A methionine sits in the middle of this binding site, on a strand whose backbone is free to pair with another protein. A helix runs beside it, and acidic loop residues lie at one end. The target is a bacterial HicB family antitoxin from a type II toxin-antitoxin system, and the binder is a 92-residue minibinder. All structures and binding effects described here are computed, and none has been measured.

Target sequence: MKPDPRDYEIRIWHSAEKGDECFVAQAVEWPGIMAHGETREEAARQIQLALEGALQVAAEQGIKPPAPVLAHTSYTLQRRNCSTKPLRGAR

Starting binder: MKIEKFSVKTDRKRNRIVVEAIADGRRYRVILELDSGEPGENGIRFYHKNRVLRIRQRFSLERARVLAKVRGGSLLFVFVDKDGNIGAFLVR

Each candidate edits the running best, which at first is the starting binder, and is compared with it.

The first candidate carries R51K and I55K, both on binder strand 5. R51 forms salt bridges with target D20 and E38, while I55 rests against target P31, G32 and the central methionine, M34. The model says the pair weakens the interface, so it is dropped. K51 keeps the bridge to D20 but not E38, and K55 only grazes the target. Putting a charge in place of hydrophobic packing at 55 is a plausible cause, though neither edit is isolated.

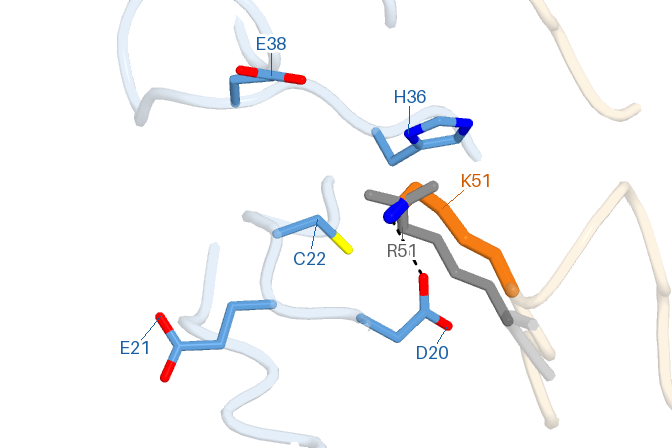
R51K near target D20, C22, H36 and E38, with the old side chain gray, the new one orange and target residues blue. Here and below, any dashes link polar atoms that lie close in one sampled model; the discussion ignores those that don't recur across predictions.

Next comes R51S alone, replacing the arginine that bridges those acids and lies against target C22 and H36. With serine present, the binder's hold is predicted to stay about the same, and the running best is unchanged. S51 hydrogen bonds to target D20. The salt bridges apparently add little, perhaps because water competes for these charges.

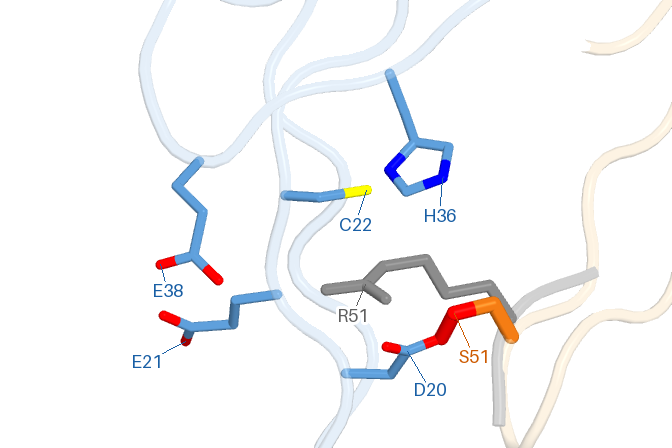
R51S beside target D20, C22, H36 and E38.

L53F on strand 5 is paired with F89L on strand 8. L53 touches target V24 and M34, and F89 touches M34 and H36. According to the prediction, the edits make the binder far better at holding the target, and this becomes the running best. F53 spans V24, M34 and H36, while L89 keeps only M34. Binder R51 gains hydrogen bonds, and binder L67 eases away from target V57. A ring may cover the target's sheet better from 53 than from 89, but the credit belongs to the pair.

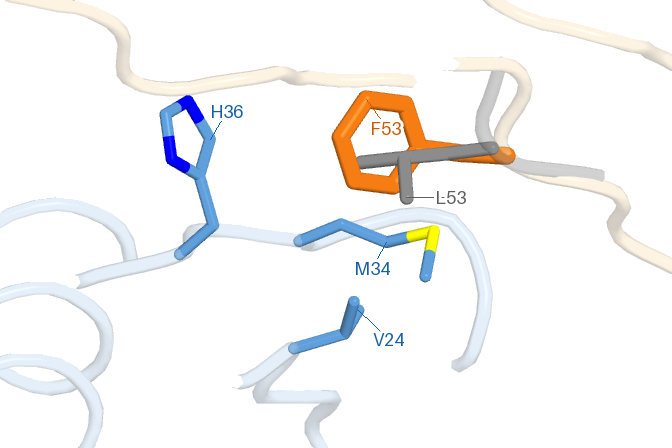
L53F with target V24, M34 and H36.

L90Q alters a strand 8 residue that pairs its backbone with target M34 and leans on Q46, L49 and A50 of the target helix. Following the edit, the modelled complex is about equally stable, so leucine stays. Q90 preserves the backbone pairing, touches target A35 and hydrogen bonds to Q46. That bond may offset the packing lost at L49 and A50.

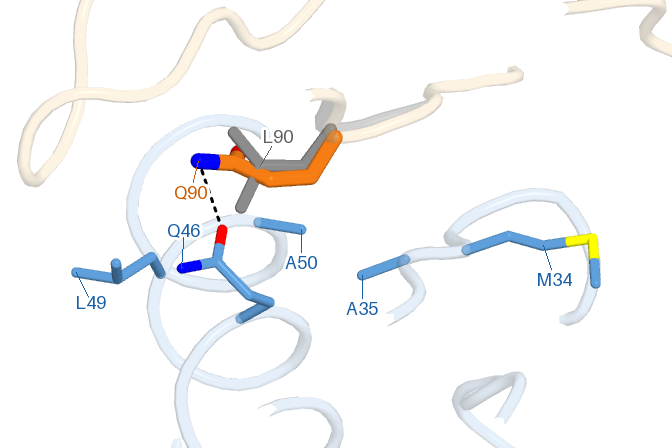
L90Q among target M34, A35, Q46, L49 and A50.

Another candidate combines F53Q with L90Y, changing the ring over target V24, M34 and H36 and the leucine against the helix. The model says this greatly weakens the interface, and neither edit is kept. Q53 still meets V24 and M34 but loses H36. Y90 hydrogen bonds to target Q46, while binder S74 loses its bond to that residue. Either the missing aromatic cover or the extra bulk at 90 could be responsible.

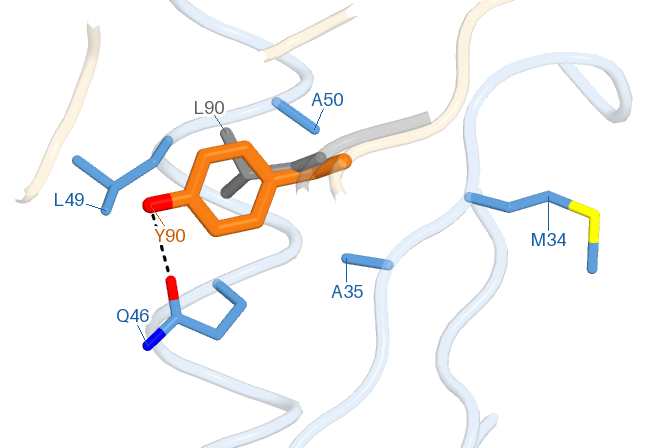
L90Y among target M34, A35, Q46, L49 and A50.

I55Q and A88M come together next. I55 covers target P31, G32 and M34, and A88 on strand 8 makes backbone hydrogen bonds with G32 and M34. With both edits present, the hold is expected to loosen sharply, so they are discarded. No reliable bound arrangement emerges, leaving no new contacts to read. Methionine may crowd the paired strands, and glutamine may be too polar for the patch under 55.

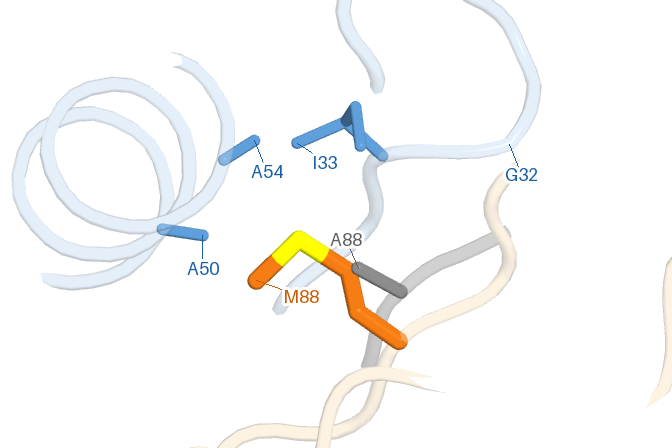
A88M with target G32, I33, A50 and A54.

V19A changes a strand 2 residue with no lasting target contact, and its partner L67I changes a strand 6 residue that only brushes target V57 and Q61. The prediction makes this binder better at holding the target, and both edits enter the running best. I67 settles against V57 and Q61, while A19 stays out of the interface. Isoleucine's branched shape suits a strand and may fit the helix more closely, although an internal effect of A19 cannot be excluded.

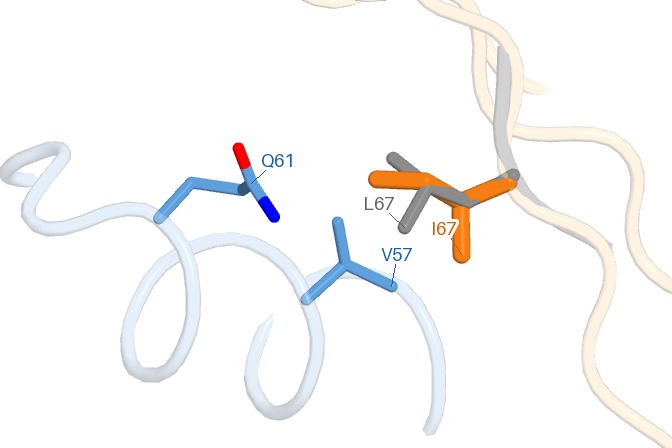
L67I beside target V57 and Q61.

I55F, on its own, replaces the isoleucine lying over target P31, G32 and M34. Following this edit, the computed complex is more stable, and F55 is carried forward. The ring touches the same residues, and binder F46 now reaches M34 too. The larger hydrophobic side chain probably fills the space around the methionine more completely.

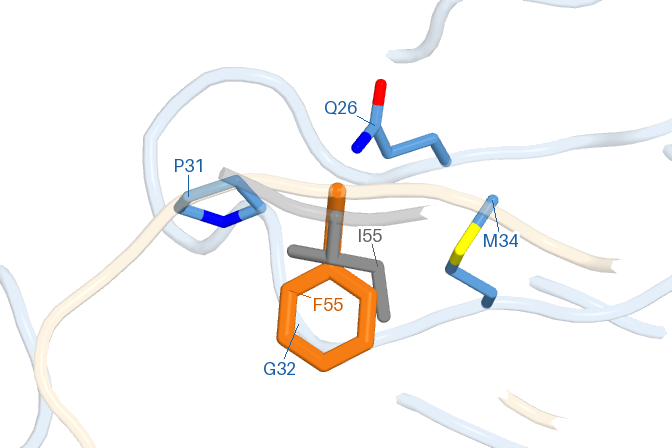
I55F with target Q26, P31, G32 and M34.

F55L and L90I then vary that ring and the leucine on target Q46, L49 and A50. The model says they leave the interface about as strong, so the running best stands. L55 holds target G32 and M34 but loses P31, while I90 keeps the helix contacts and adds target A35. Both positions may accept these hydrophobic substitutes, or a loss at one may cancel a gain at the other.

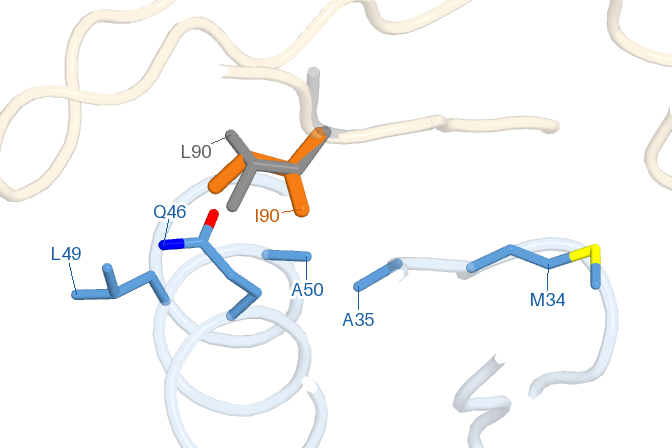
L90I among target M34, A35, Q46, L49 and A50.

The next candidate introduces R71F and G84F. R71 on strand 6 lies along target E52 and G53, with a salt bridge to E52 and a hydrogen bond to Q56. G84 on strand 8 scarcely reaches target I63. With both rings present, the predicted hold becomes much looser, and the pair is rejected. The binder finds no convincing placement, so contacts cannot explain the result. Phenylalanine could not make the arginine's polar bonds, which is one possible cause.

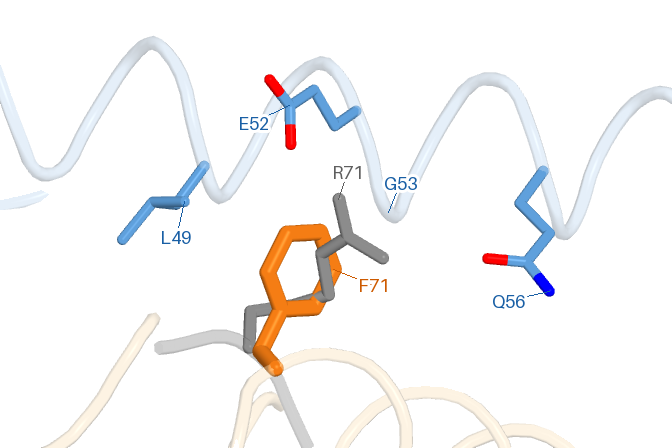
R71F near target L49, E52, G53 and Q56.

R51D and Q57I both fall on strand 5, where R51 pairs with target D20 and E38 and Q57 hydrogen bonds to the backbone of target G32. According to the prediction, they make the binder worse at holding the target, and they are set aside. D51 has no stable contact. I57 touches target P31, while binder F55 loses P31 and binder F46 loses M34. Aspartate is probably repelled by the acidic loops, and isoleucine may also disturb the neighbouring ring.

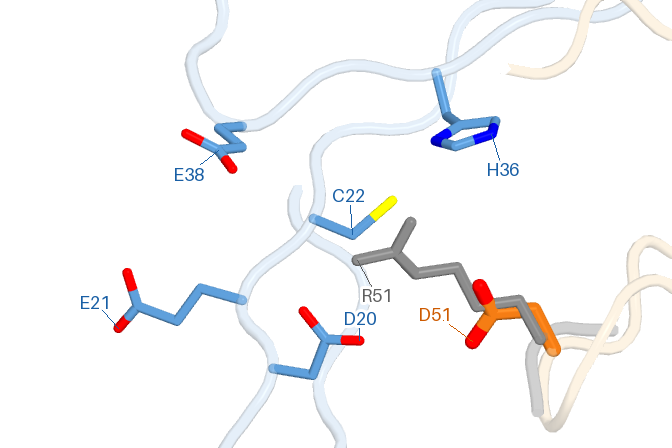
R51D near target D20, E21, H36 and E38.

R56K accompanies A88F. R56 on strand 5 only skims target P31, whereas A88 pairs with the backbone of G32 and M34. After these edits, the modelled complex is far less stable, and neither is retained. K56 remains marginal. F88 keeps the backbone bonds and meets target W30, I33 and A54, but binder I86 loses target A58 and binder F46 loses M34. The ring likely wedges the surfaces apart, a reminder that added contacts can cost existing ones.

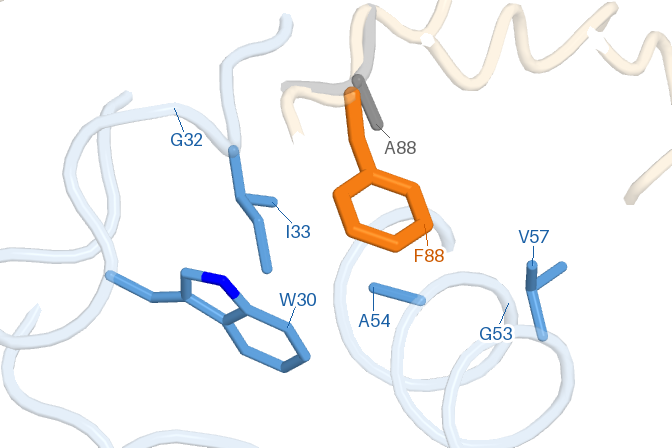
A88F among target W30, G32, I33 and A54.

R54F and R56H replace two strand 5 arginines at the fringe of the interface, the first near target Q26 and M34, the second near P31. The model says the interface is essentially unaffected, and the running best stays. The new side chains touch the target just as lightly. Since side chains alternate sides along a strand, these probably point away from the face that carries binder F53 and F55.

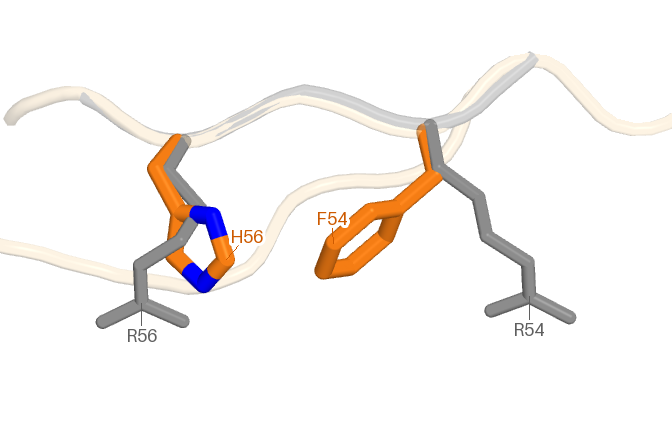
R54F and R56H, with no target residue close enough to be drawn.

Q57G removes the side chain that hydrogen bonds to the backbone of target G32. With glycine in place, the hold is expected to remain much the same, and the edit is not adopted. G57 makes no persistent contact, suggesting that the bond is worth little more than the bonds to water it replaces.

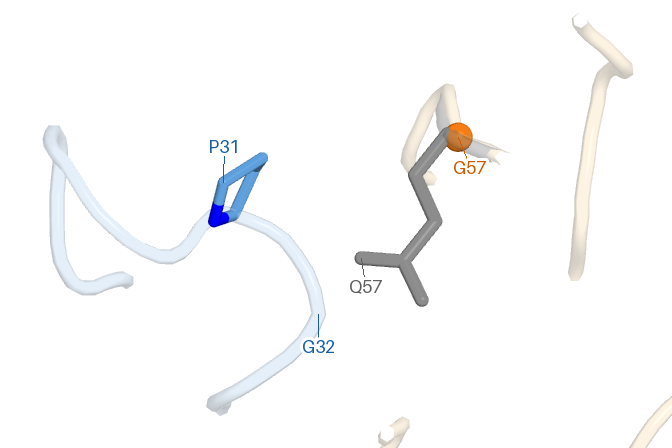
Q57G beside target P31 and G32.

The same Q57G now comes with F55V, which shrinks the side chain over target P31, G32 and M34. By the prediction, this binder is worse at holding the target, so it is dropped. V55 touches P31 and M34 but misses G32, and G57 again has no partner. Because Q57G alone is neutral, valine is the likely cause, probably being too short to cover the patch.

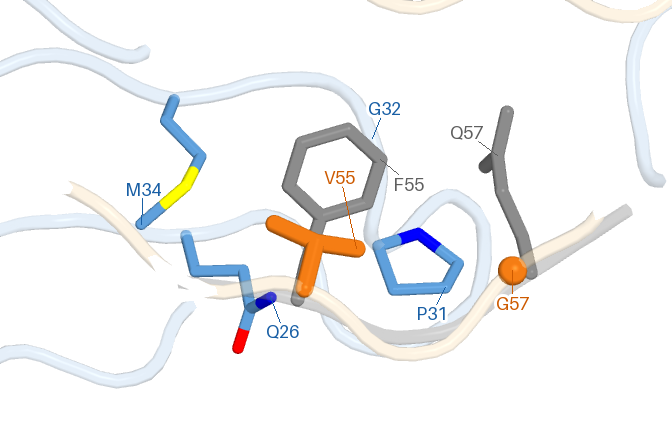
F55V and Q57G with target Q26, P31, G32 and M34.

H48Y enlarges a strand 4 residue that just reaches target H36. Following the edit, the computed complex is about as stable as before, and histidine stays. Y48 rests against H36, and binder R92 gains a hydrogen bond to target Q46. These contacts may be too peripheral to matter.

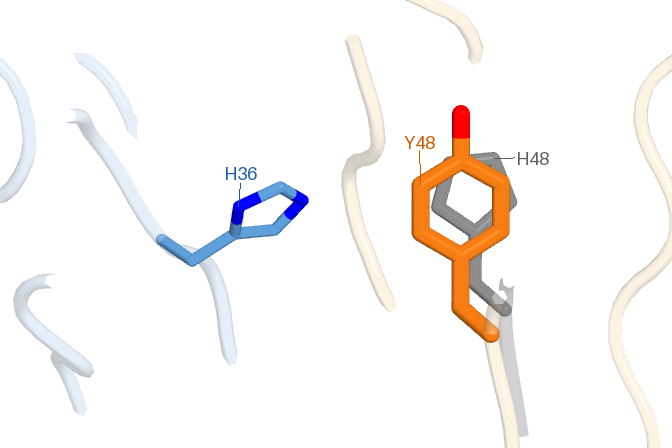
H48Y beside target H36.

R51I is combined with G84F, changing the arginine at target D20 and E38 and the glycine near target I63. The model says the interface keeps roughly its strength, leaving the running best in place. I51 lies against target D20, C22 and H36, F84 meets I63, and the backbone of binder N50 hydrogen bonds to D20. The salt bridges again look dispensable. Tolerance of F84 here also points to R71F as the likelier source of the earlier large loss.

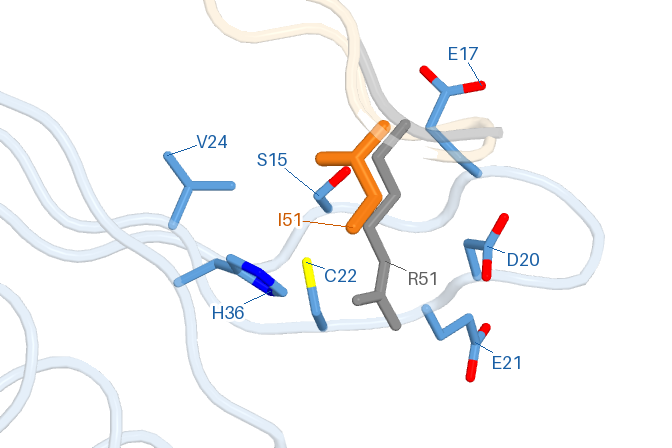
R51I near target D20, C22, V24 and H36.

The best design overall carries V19A, L53F, I55F, L67I and F89L, and is predicted to hold the target far better than the starting binder.

Final binder: MKIEKFSVKTDRKRNRIVAEAIADGRRYRVILELDSGEPGENGIRFYHKNRVFRFRQRFSLERARVIAKVRGGSLLFVFVDKDGNIGALLVR

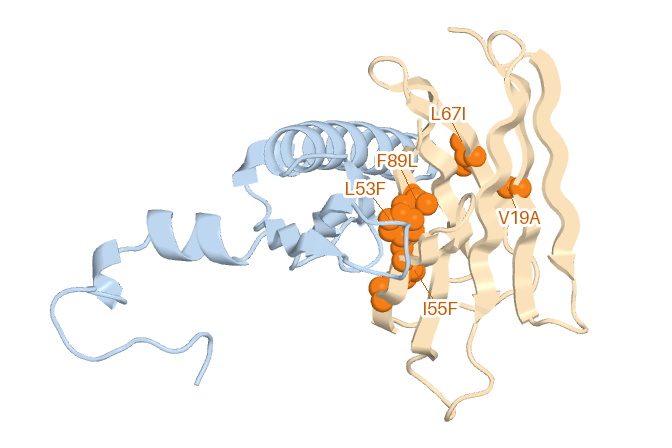
The whole final complex, with the target pale blue, the binder pale orange and side chains that differ from the start as orange spheres.

Against this target, the predictions favor a binder that pairs a strand with target G32 and M34, here through positions 88 and 90, and surrounds the methionine with hydrophobic side chains. Binder position 55 does best with a large one: phenylalanine improves on isoleucine, leucine keeps pace when paired with L90I, and valine appears too small. F53 with L89 is favored over the target's sheet, and I67, tested only with A19, against its helix. Binder R71 seems worth keeping opposite target E52 and Q56, while position 90 accepts leucine, isoleucine or glutamine.

The predictions leave more freedom at binder positions 48, 51, 54, 56, 57 and 84. They argue against bulk at 88, polar side chains at 53 or 55, tyrosine at 90 and an acid at 51, although each of these warnings rests on candidates with paired edits.